# Minibinder design review: a Salinimicrobium SpoU rRNA methylase family protein

The target was a SpoU rRNA methylase family protein from Salinimicrobium, possibly a single domain of it.

Target sequence: MIQLSHDAIPFKEKKFPIVLVLDSITGPANVGSLFRLADAFSIEKMIFCGSSFSDLNSSRVKRTARATIKNVISEEQESAVDACRKLAQEGYSILALEISEGSLPVDSLKYDRFEKIALVLGNENSGIDEEVLKLADEHLHINMFGKNSSMNVAQAAGIALFEITKSLQPVK

Starting binder sequence: SPEREEDEEEEQDLLRKLSFFRRLLRLLRGFEEENAAAGKTAHARVFRNLARRAEASIRRIEAALREVRARLAAQ

Predicted starting complex, target first:
């Protein structure tokens, strides 16, 4: 019988109560980067919706995601709107990462007021489906210093997740 | 003992946080390098500042972990 030492006590990873909803993310490199983000931030899962690139066997996805594909729960759903409605029914607050007239800087909120979060990321060109934007509880943007310039969606998600997880506690 | 159980919980929490910030730091440095290589200095600066915040968190966690482990070794 192997006796466990104090340092050998099993380490159980806690996950933040966050789901990434990918609304038609079509670039394989972006998908790979989002896997790395999901692993690094210990999120619950990724949901591929709409026309999202979901061929996880693609060499481009594997090259970008590296070993993280195995660590991250992922699933496919046909519609981002339906996925978000289901998550809202399950108690998730729907936060859309897209600049809009009423959007808030990601660093302007305290996220511990949300029990569970679904963070929605939109198509690299057309953004998030309007029906998702209508049902979202908050619209968030990255506050860029100086002139507004577009940022890669995976990099923007990284900034948002950094700010969101700053005020959340990991759960089981 | 309640004291030991509390210290063991603290150690596990610190280990989770350490793993989190180390993974995060690696990713943030990657984004900084990508933007720097593309000449996007403002974007690179954002990620460099976030990486510095992650590094500071790692140092604080490592110090706290040393303290918890010293308490556990004395028990």
């Amino acid at each position: 019988m192997i006796q466990l030492s104090h340092d050998a006590i099993p380490f159980k990873e806690k996950k933040f109560p966050i789901v990434l909803v990918l609304d038609s993310i079509t670039g394989p490199a972006n998908v790979g980067s989002l896997f790395r983000l999901a692993d690094a931030f210990s999120i619950e899962k990724m949901i591929f919706c709409g026309s999202s690139f979901s061929d996880l066997n693609s060499s481009r996805v594997k090259r970008t995601a590296r070993a993280t594909i195995k660590n991250v729960i992922s699933e496919e759903q046909e519609s981002a709107v339906d996925a978000c409605r289901k998550l809202a029914q399950e108690g998730y607050s729907i936060l859309a990462l897209e600049i809009s007239e009423g959007s808030l800087p990601v660093d302007s909120l305290k996220y511990d007021r949300f029990e569970k979060i679904a963070l929605v990321l939109g198509n690299e060109n057309s953004g998030i489906d309007e029906e998702v934007l209508k049902l979202a509880d908050e619209h968030l943007h990255i506050n860029m210093f100086g002139k507004n310039s577009s940022m890669n969606v995976a990099q923007a998600a990284g900034i948002a997740l950094f700010e969101i997880t700053k005020s959340l506690q990991p759960v089981k | 003992s309640p004291e030991r159980e509390e210290d063991e919980e603290e150690e596990q929490d610190l280990l989770r946080k350490l793993s989190f910030f180390r993974r995060l730091l690696r990713l943030l440095r990657g984004f900084e390098e990508e933007n720097a290589a593309a000449g996007k200095t403002a974007h690179a600066r954002v990620f460099r500042n976030l990486a510095r915040r992650a590094e500071a968190s790692i140092r604080r966690i490592e110090a706290a972990l040393r303290e918890v482990r010293a308490r556990l070794a004395a028990q």

All structures and binding effects described here were computed, not measured.

## The Q155 patch and the binder's ends

In round 1, F31V was predicted to weaken binding greatly. F31, on the binder's first helix, had rested against target L37 and Q155, and with valine there the binder could not be placed reliably. The short, branched side chain probably could not span the surface that the ring had covered.

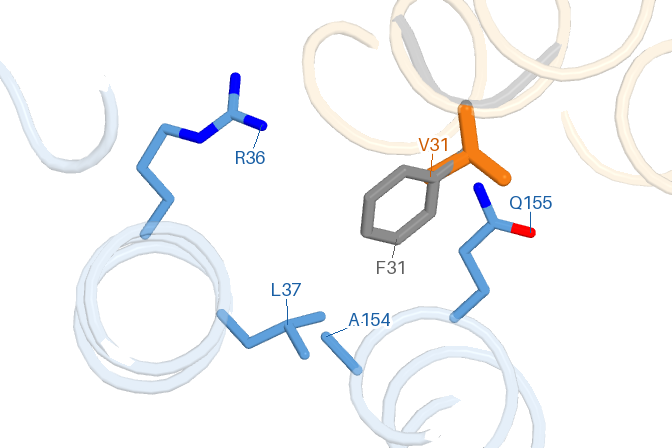
F31V overlaid on the parent's pose, with the old side chain in gray, the new one in orange and target R36, L37, A154 and Q155 in blue. Each close-up shows one of several predicted models, with close polar atoms joined by dashes; the text goes by what most predictions agree on, which may be fewer bonds.

Bearing R4Y in round 2, the binder was expected to bind about as strongly as the parent sequence. Neither arginine nor tyrosine made a lasting target contact from this early position in the first helix, and R4 was retained.

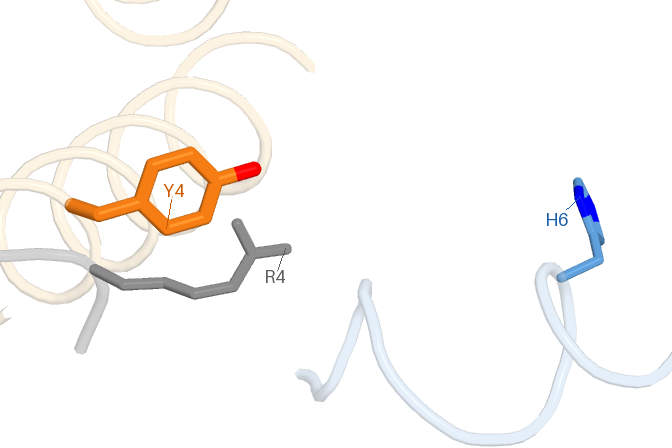
R4Y, shown with target H6.

The predicted effect of N35S, in round 3, was weaker binding. Serine preserved the hydrogen bond from this first-helix position to target Q155. Binder S19 also gained packing against target F11, and binder H43 a hydrogen bond to the backbone of target S150, so the contacts did not explain the decline.

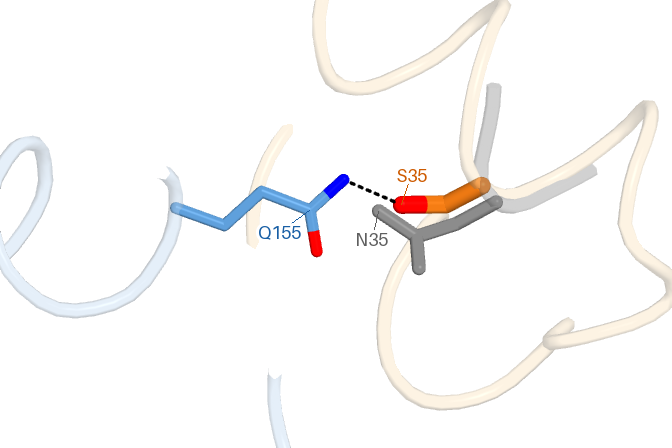
N35S, shown with target Q155.

Round 4 evaluated L72F, and the modelled binder was about as tight as the parent sequence. Near the end of the second helix, neither side chain engaged the target consistently, so the larger ring apparently added nothing useful.

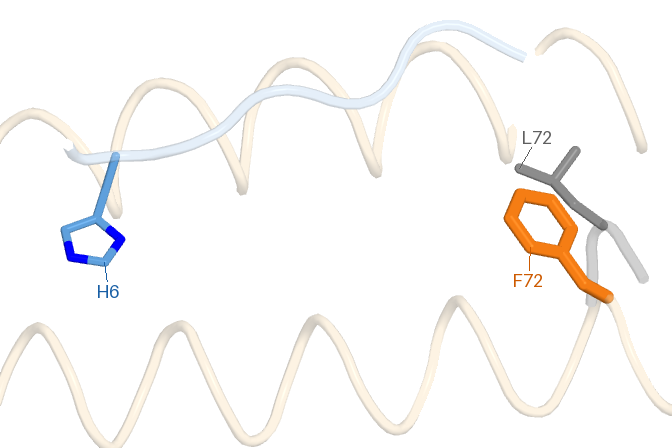
L72F, shown with target H6.

In round 5, N35Y was predicted to weaken binding. Tyrosine kept the hydrogen bond to target Q155 and added packing against it. Elsewhere, binder F47 lost contact with target M151, and binder R16 moved away from the like charge of target K14. Since smaller and larger replacements both fared worse, a hydrogen bond alone seemed insufficient to replace asparagine. The starting binder remained the parent sequence.

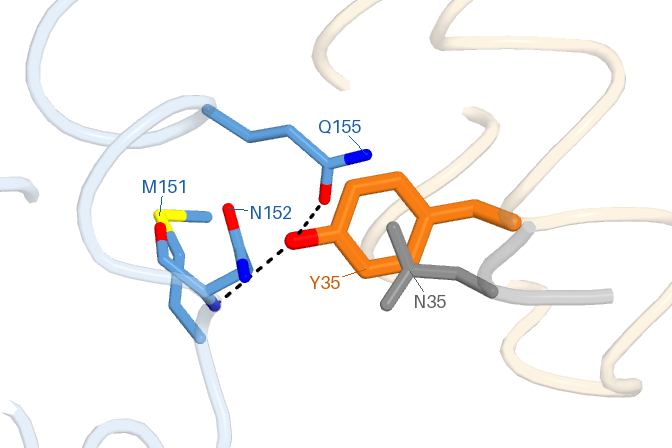
N35Y, shown with target M151, N152 and Q155.

## The aromatic patch and the target's N-terminal loop

With L24F in round 6, the binder was predicted to bind far more strongly. Like leucine, phenylalanine lay against target F41 and F162 from the middle of the first helix. Binder R23 gained a salt bridge to target D39, while binder F20 lost target F16, and binder L28 and R53 lost target F162. The gain may have reflected this rearrangement as much as the ring itself. L24F was carried forward.

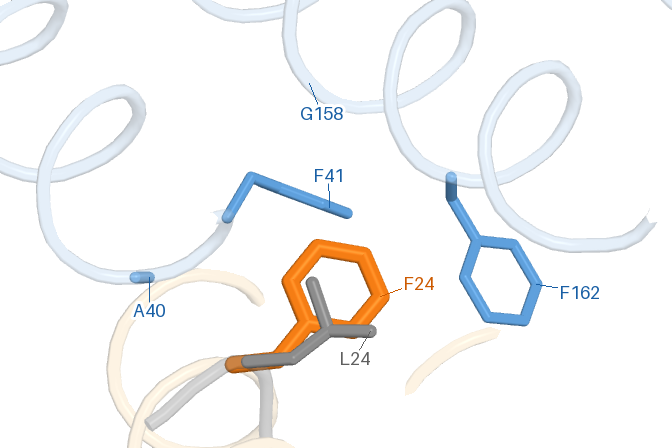
L24F, shown with target A40, F41, G158 and F162.

The effect of F21V, in round 7, was predicted to be much weaker binding. In the new parent sequence, F21 on the first helix touched target F162, whereas valine made no stable contact. Binder R23 also lost its salt bridge to target D39 and its packing against A40. The ring may therefore have helped seat this stretch of helix.

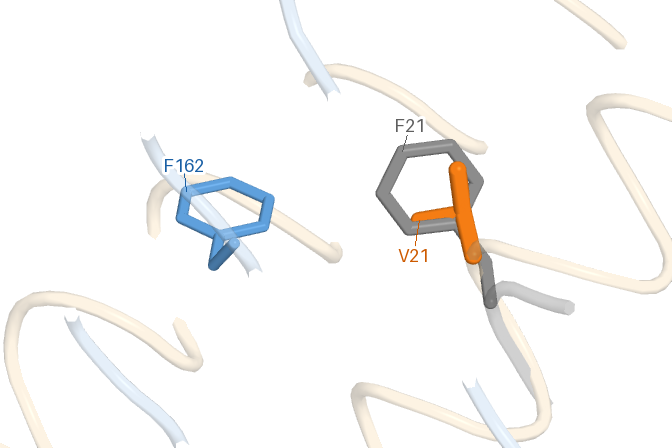
F21V, shown with target F162.

Round 8 tested L15I, which gave a far looser predicted binder than the parent sequence. L15, on the first helix, had reached target I9, but isoleucine held no target contact. The bridge from binder R23 to target D39 disappeared, as did the close approach of binder R16 to target K14. Because the two side chains are isomers, shape was the likely cause: isoleucine branches nearer the backbone. L15 was retained.

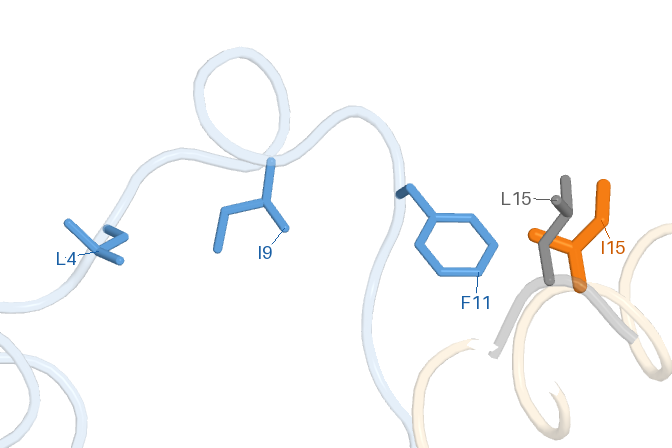
L15I, shown with target L4, I9 and F11.

## Charged residues and the hydrophobic core

In round 9, L27E was predicted to strengthen binding. Glutamate at this first-helix position preserved leucine's packing against target R36 and L37 and added a salt bridge to R36, although binder R23 lost its bridge to target E13. The glutamate's methylene groups plausibly supplied the packing while its carboxylate answered the arginine's charge. L27E joined L24F in the parent sequence.

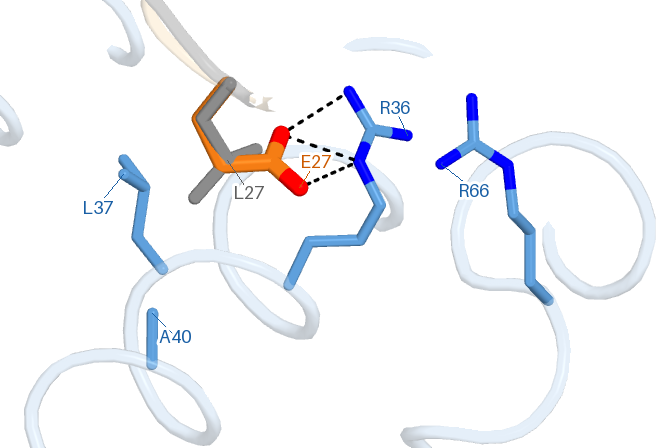
L27E, shown with target R36, L37, A40 and R66.

Carrying R16V in round 10, the binder was expected to bind less strongly. From the first helix, arginine had lain against target F11 and K14, despite the latter's like charge, and hydrogen-bonded to the K12 backbone. Valine kept only F11. The pose shifted, with binder F20 trading target F41 for K14, F16 and S42, and binder R23 losing its salt bridge and backbone hydrogen bond to target D39. Either the lost contacts or valine's branching within a helix could have contributed. R16 stayed.

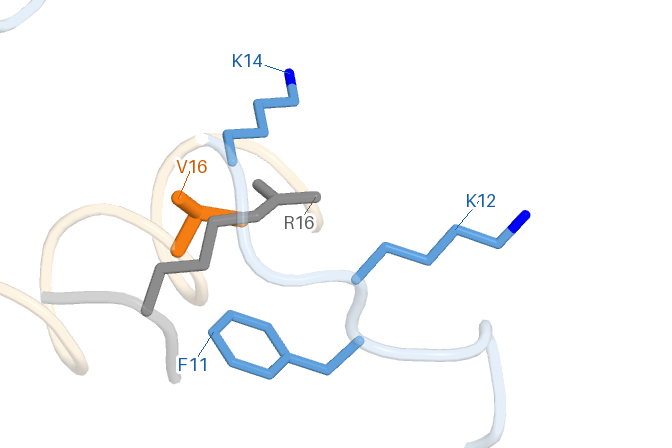
R16V, shown with target F11, K12 and K14.

The predicted effect of F24V, in round 11, was stronger binding. Valine still met target F41 and F162, but the binder settled differently. Binder F20 regained target F16, and binder R23 exchanged its interactions with target D39 for hydrogen bonds to S42 and the A40 backbone. Phenylalanine had outperformed leucine, and valine now outperformed phenylalanine, so size alone could not explain the order. The preference may have depended on how the helix was seated, and on E27, which was absent from the earlier comparison. V24 was carried forward with E27.

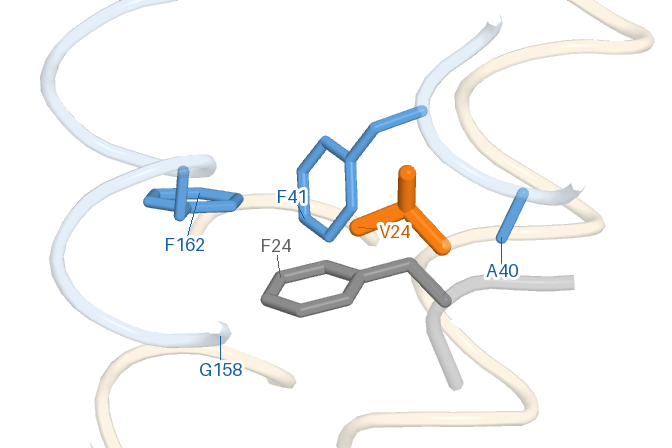
F24V, shown with target A40, F41, G158 and F162.

Round 12 evaluated F31E, and the computed binder was far looser than the parent sequence. F31 had still covered target L37 and Q155, and glutamate left no dependable binding pose. Together with F31V, this suggested that the site needed a large nonpolar surface, which neither replacement offered.

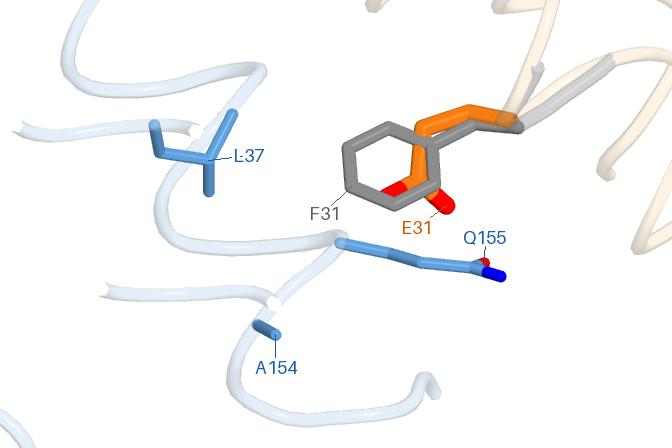
F31E overlaid on the parent's pose, with target L37, A154 and Q155.

## Along the target's N-terminal segment

In round 13, L65T was predicted to leave binding essentially unchanged. Neither leucine nor the smaller, more polar threonine held a target contact from this second-helix position. The substitution was not kept.

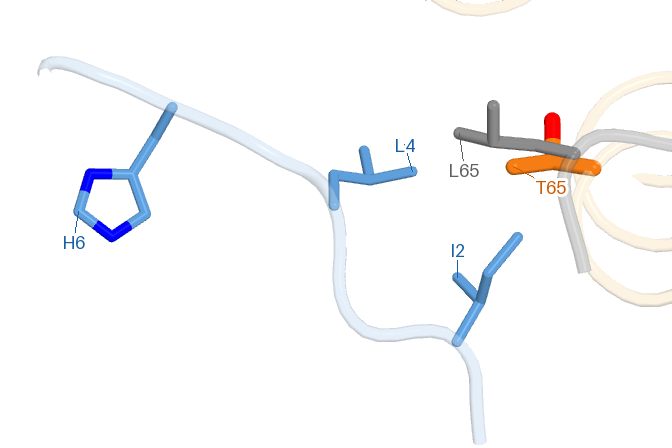
L65T, shown with target I2, L4 and H6.

Bearing L18K in round 14, the binder had about the same modelled affinity as the parent sequence. Leucine at this first-helix position had no persistent partner on the target, and lysine's positive charge found none either. L18 was retained.

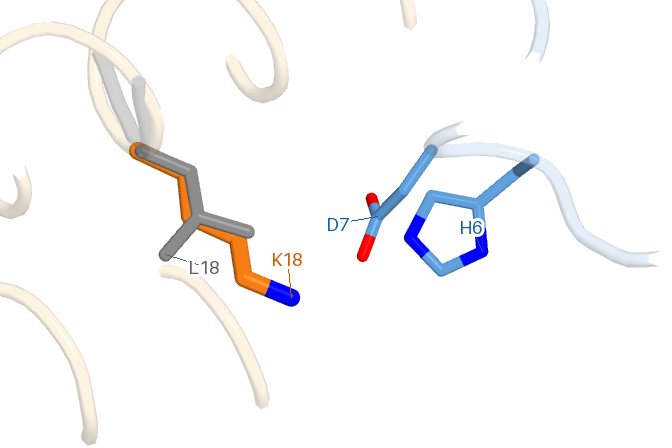
L18K, shown with target H6 and D7.

The expected effect of R16G, in round 15, was binding neither appreciably stronger nor weaker. Arginine had rested against target F11 and K14, whereas glycine only grazed E13, and binder F47 lost target M151. Arginine's packing thus appeared dispensable here. The earlier valine penalty may have arisen from its shape or from the different parent sequence, in which R16 also bonded to the target K12 backbone. R16G was not adopted.

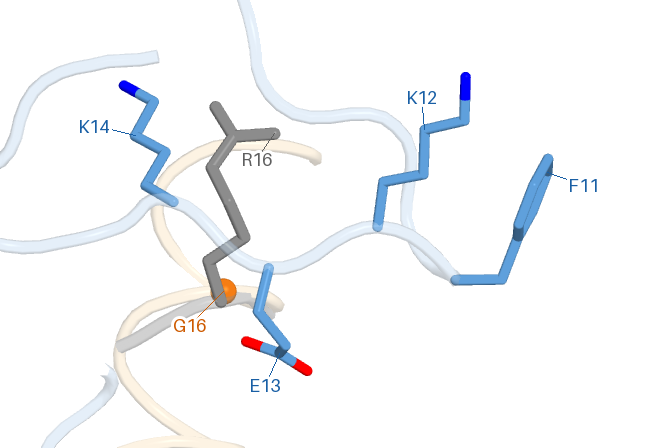
R16G, shown with target F11, K12, E13 and K14.

## The interface as a whole

The best design was L24V+L27E relative to the start. It was predicted to bind far more strongly than the starting binder, and its interface was modelled with confidence.

Final binder sequence: SPEREEDEEEEQDLLRKLSFFRRVLRELRGFEEENAAAGKTAHARVFRNLARRAEASIRRIEAALREVRARLAAQ

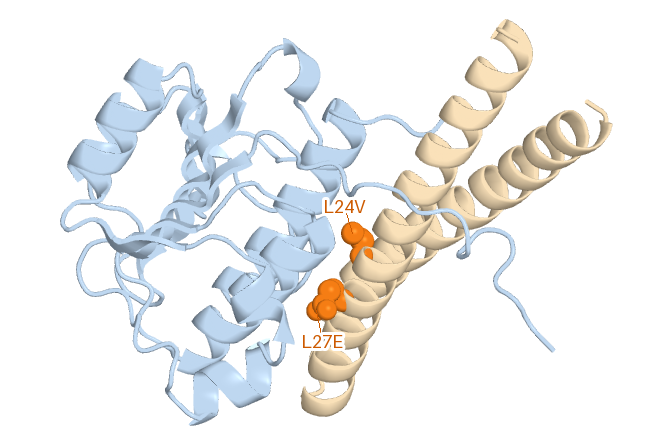
The final complex, with the target in pale blue, the binder in pale orange and the side chains changed by L24V+L27E as orange spheres.

The predictions favored a first helix with a closely fitted hydrophobic face: leucine at 15 against the target loop around I9 and F11, phenylalanine at 21, and phenylalanine at 31 over target L37 and Q155. In the final model, binder F21 met target V171, having touched F162 in an earlier pose. Position 24 faced target F41 and F162, and valine did best of the nonpolar residues tried there, in the presence of E27.

Among polar residues, the predictions favored glutamate at 27 opposite target R36 and asparagine at 35 opposite Q155. Binder R23 linked target E13, A40 and S42. On the second helix, H43, V46, F47, L50 and R53 together covered target M144, M151, I159 and F162, with R53 also bridging to E163. Neither R23 nor these second-helix residues were substituted, so their preferences remained untested.

The changes to avoid, by these predictions, were valine or glutamate at 31, valine at 21 and isoleucine at 15, followed by serine or tyrosine at 35 and valine at 16. Substitutions at 4, 18, 65 and 72, which lacked lasting target contacts, made little predicted difference.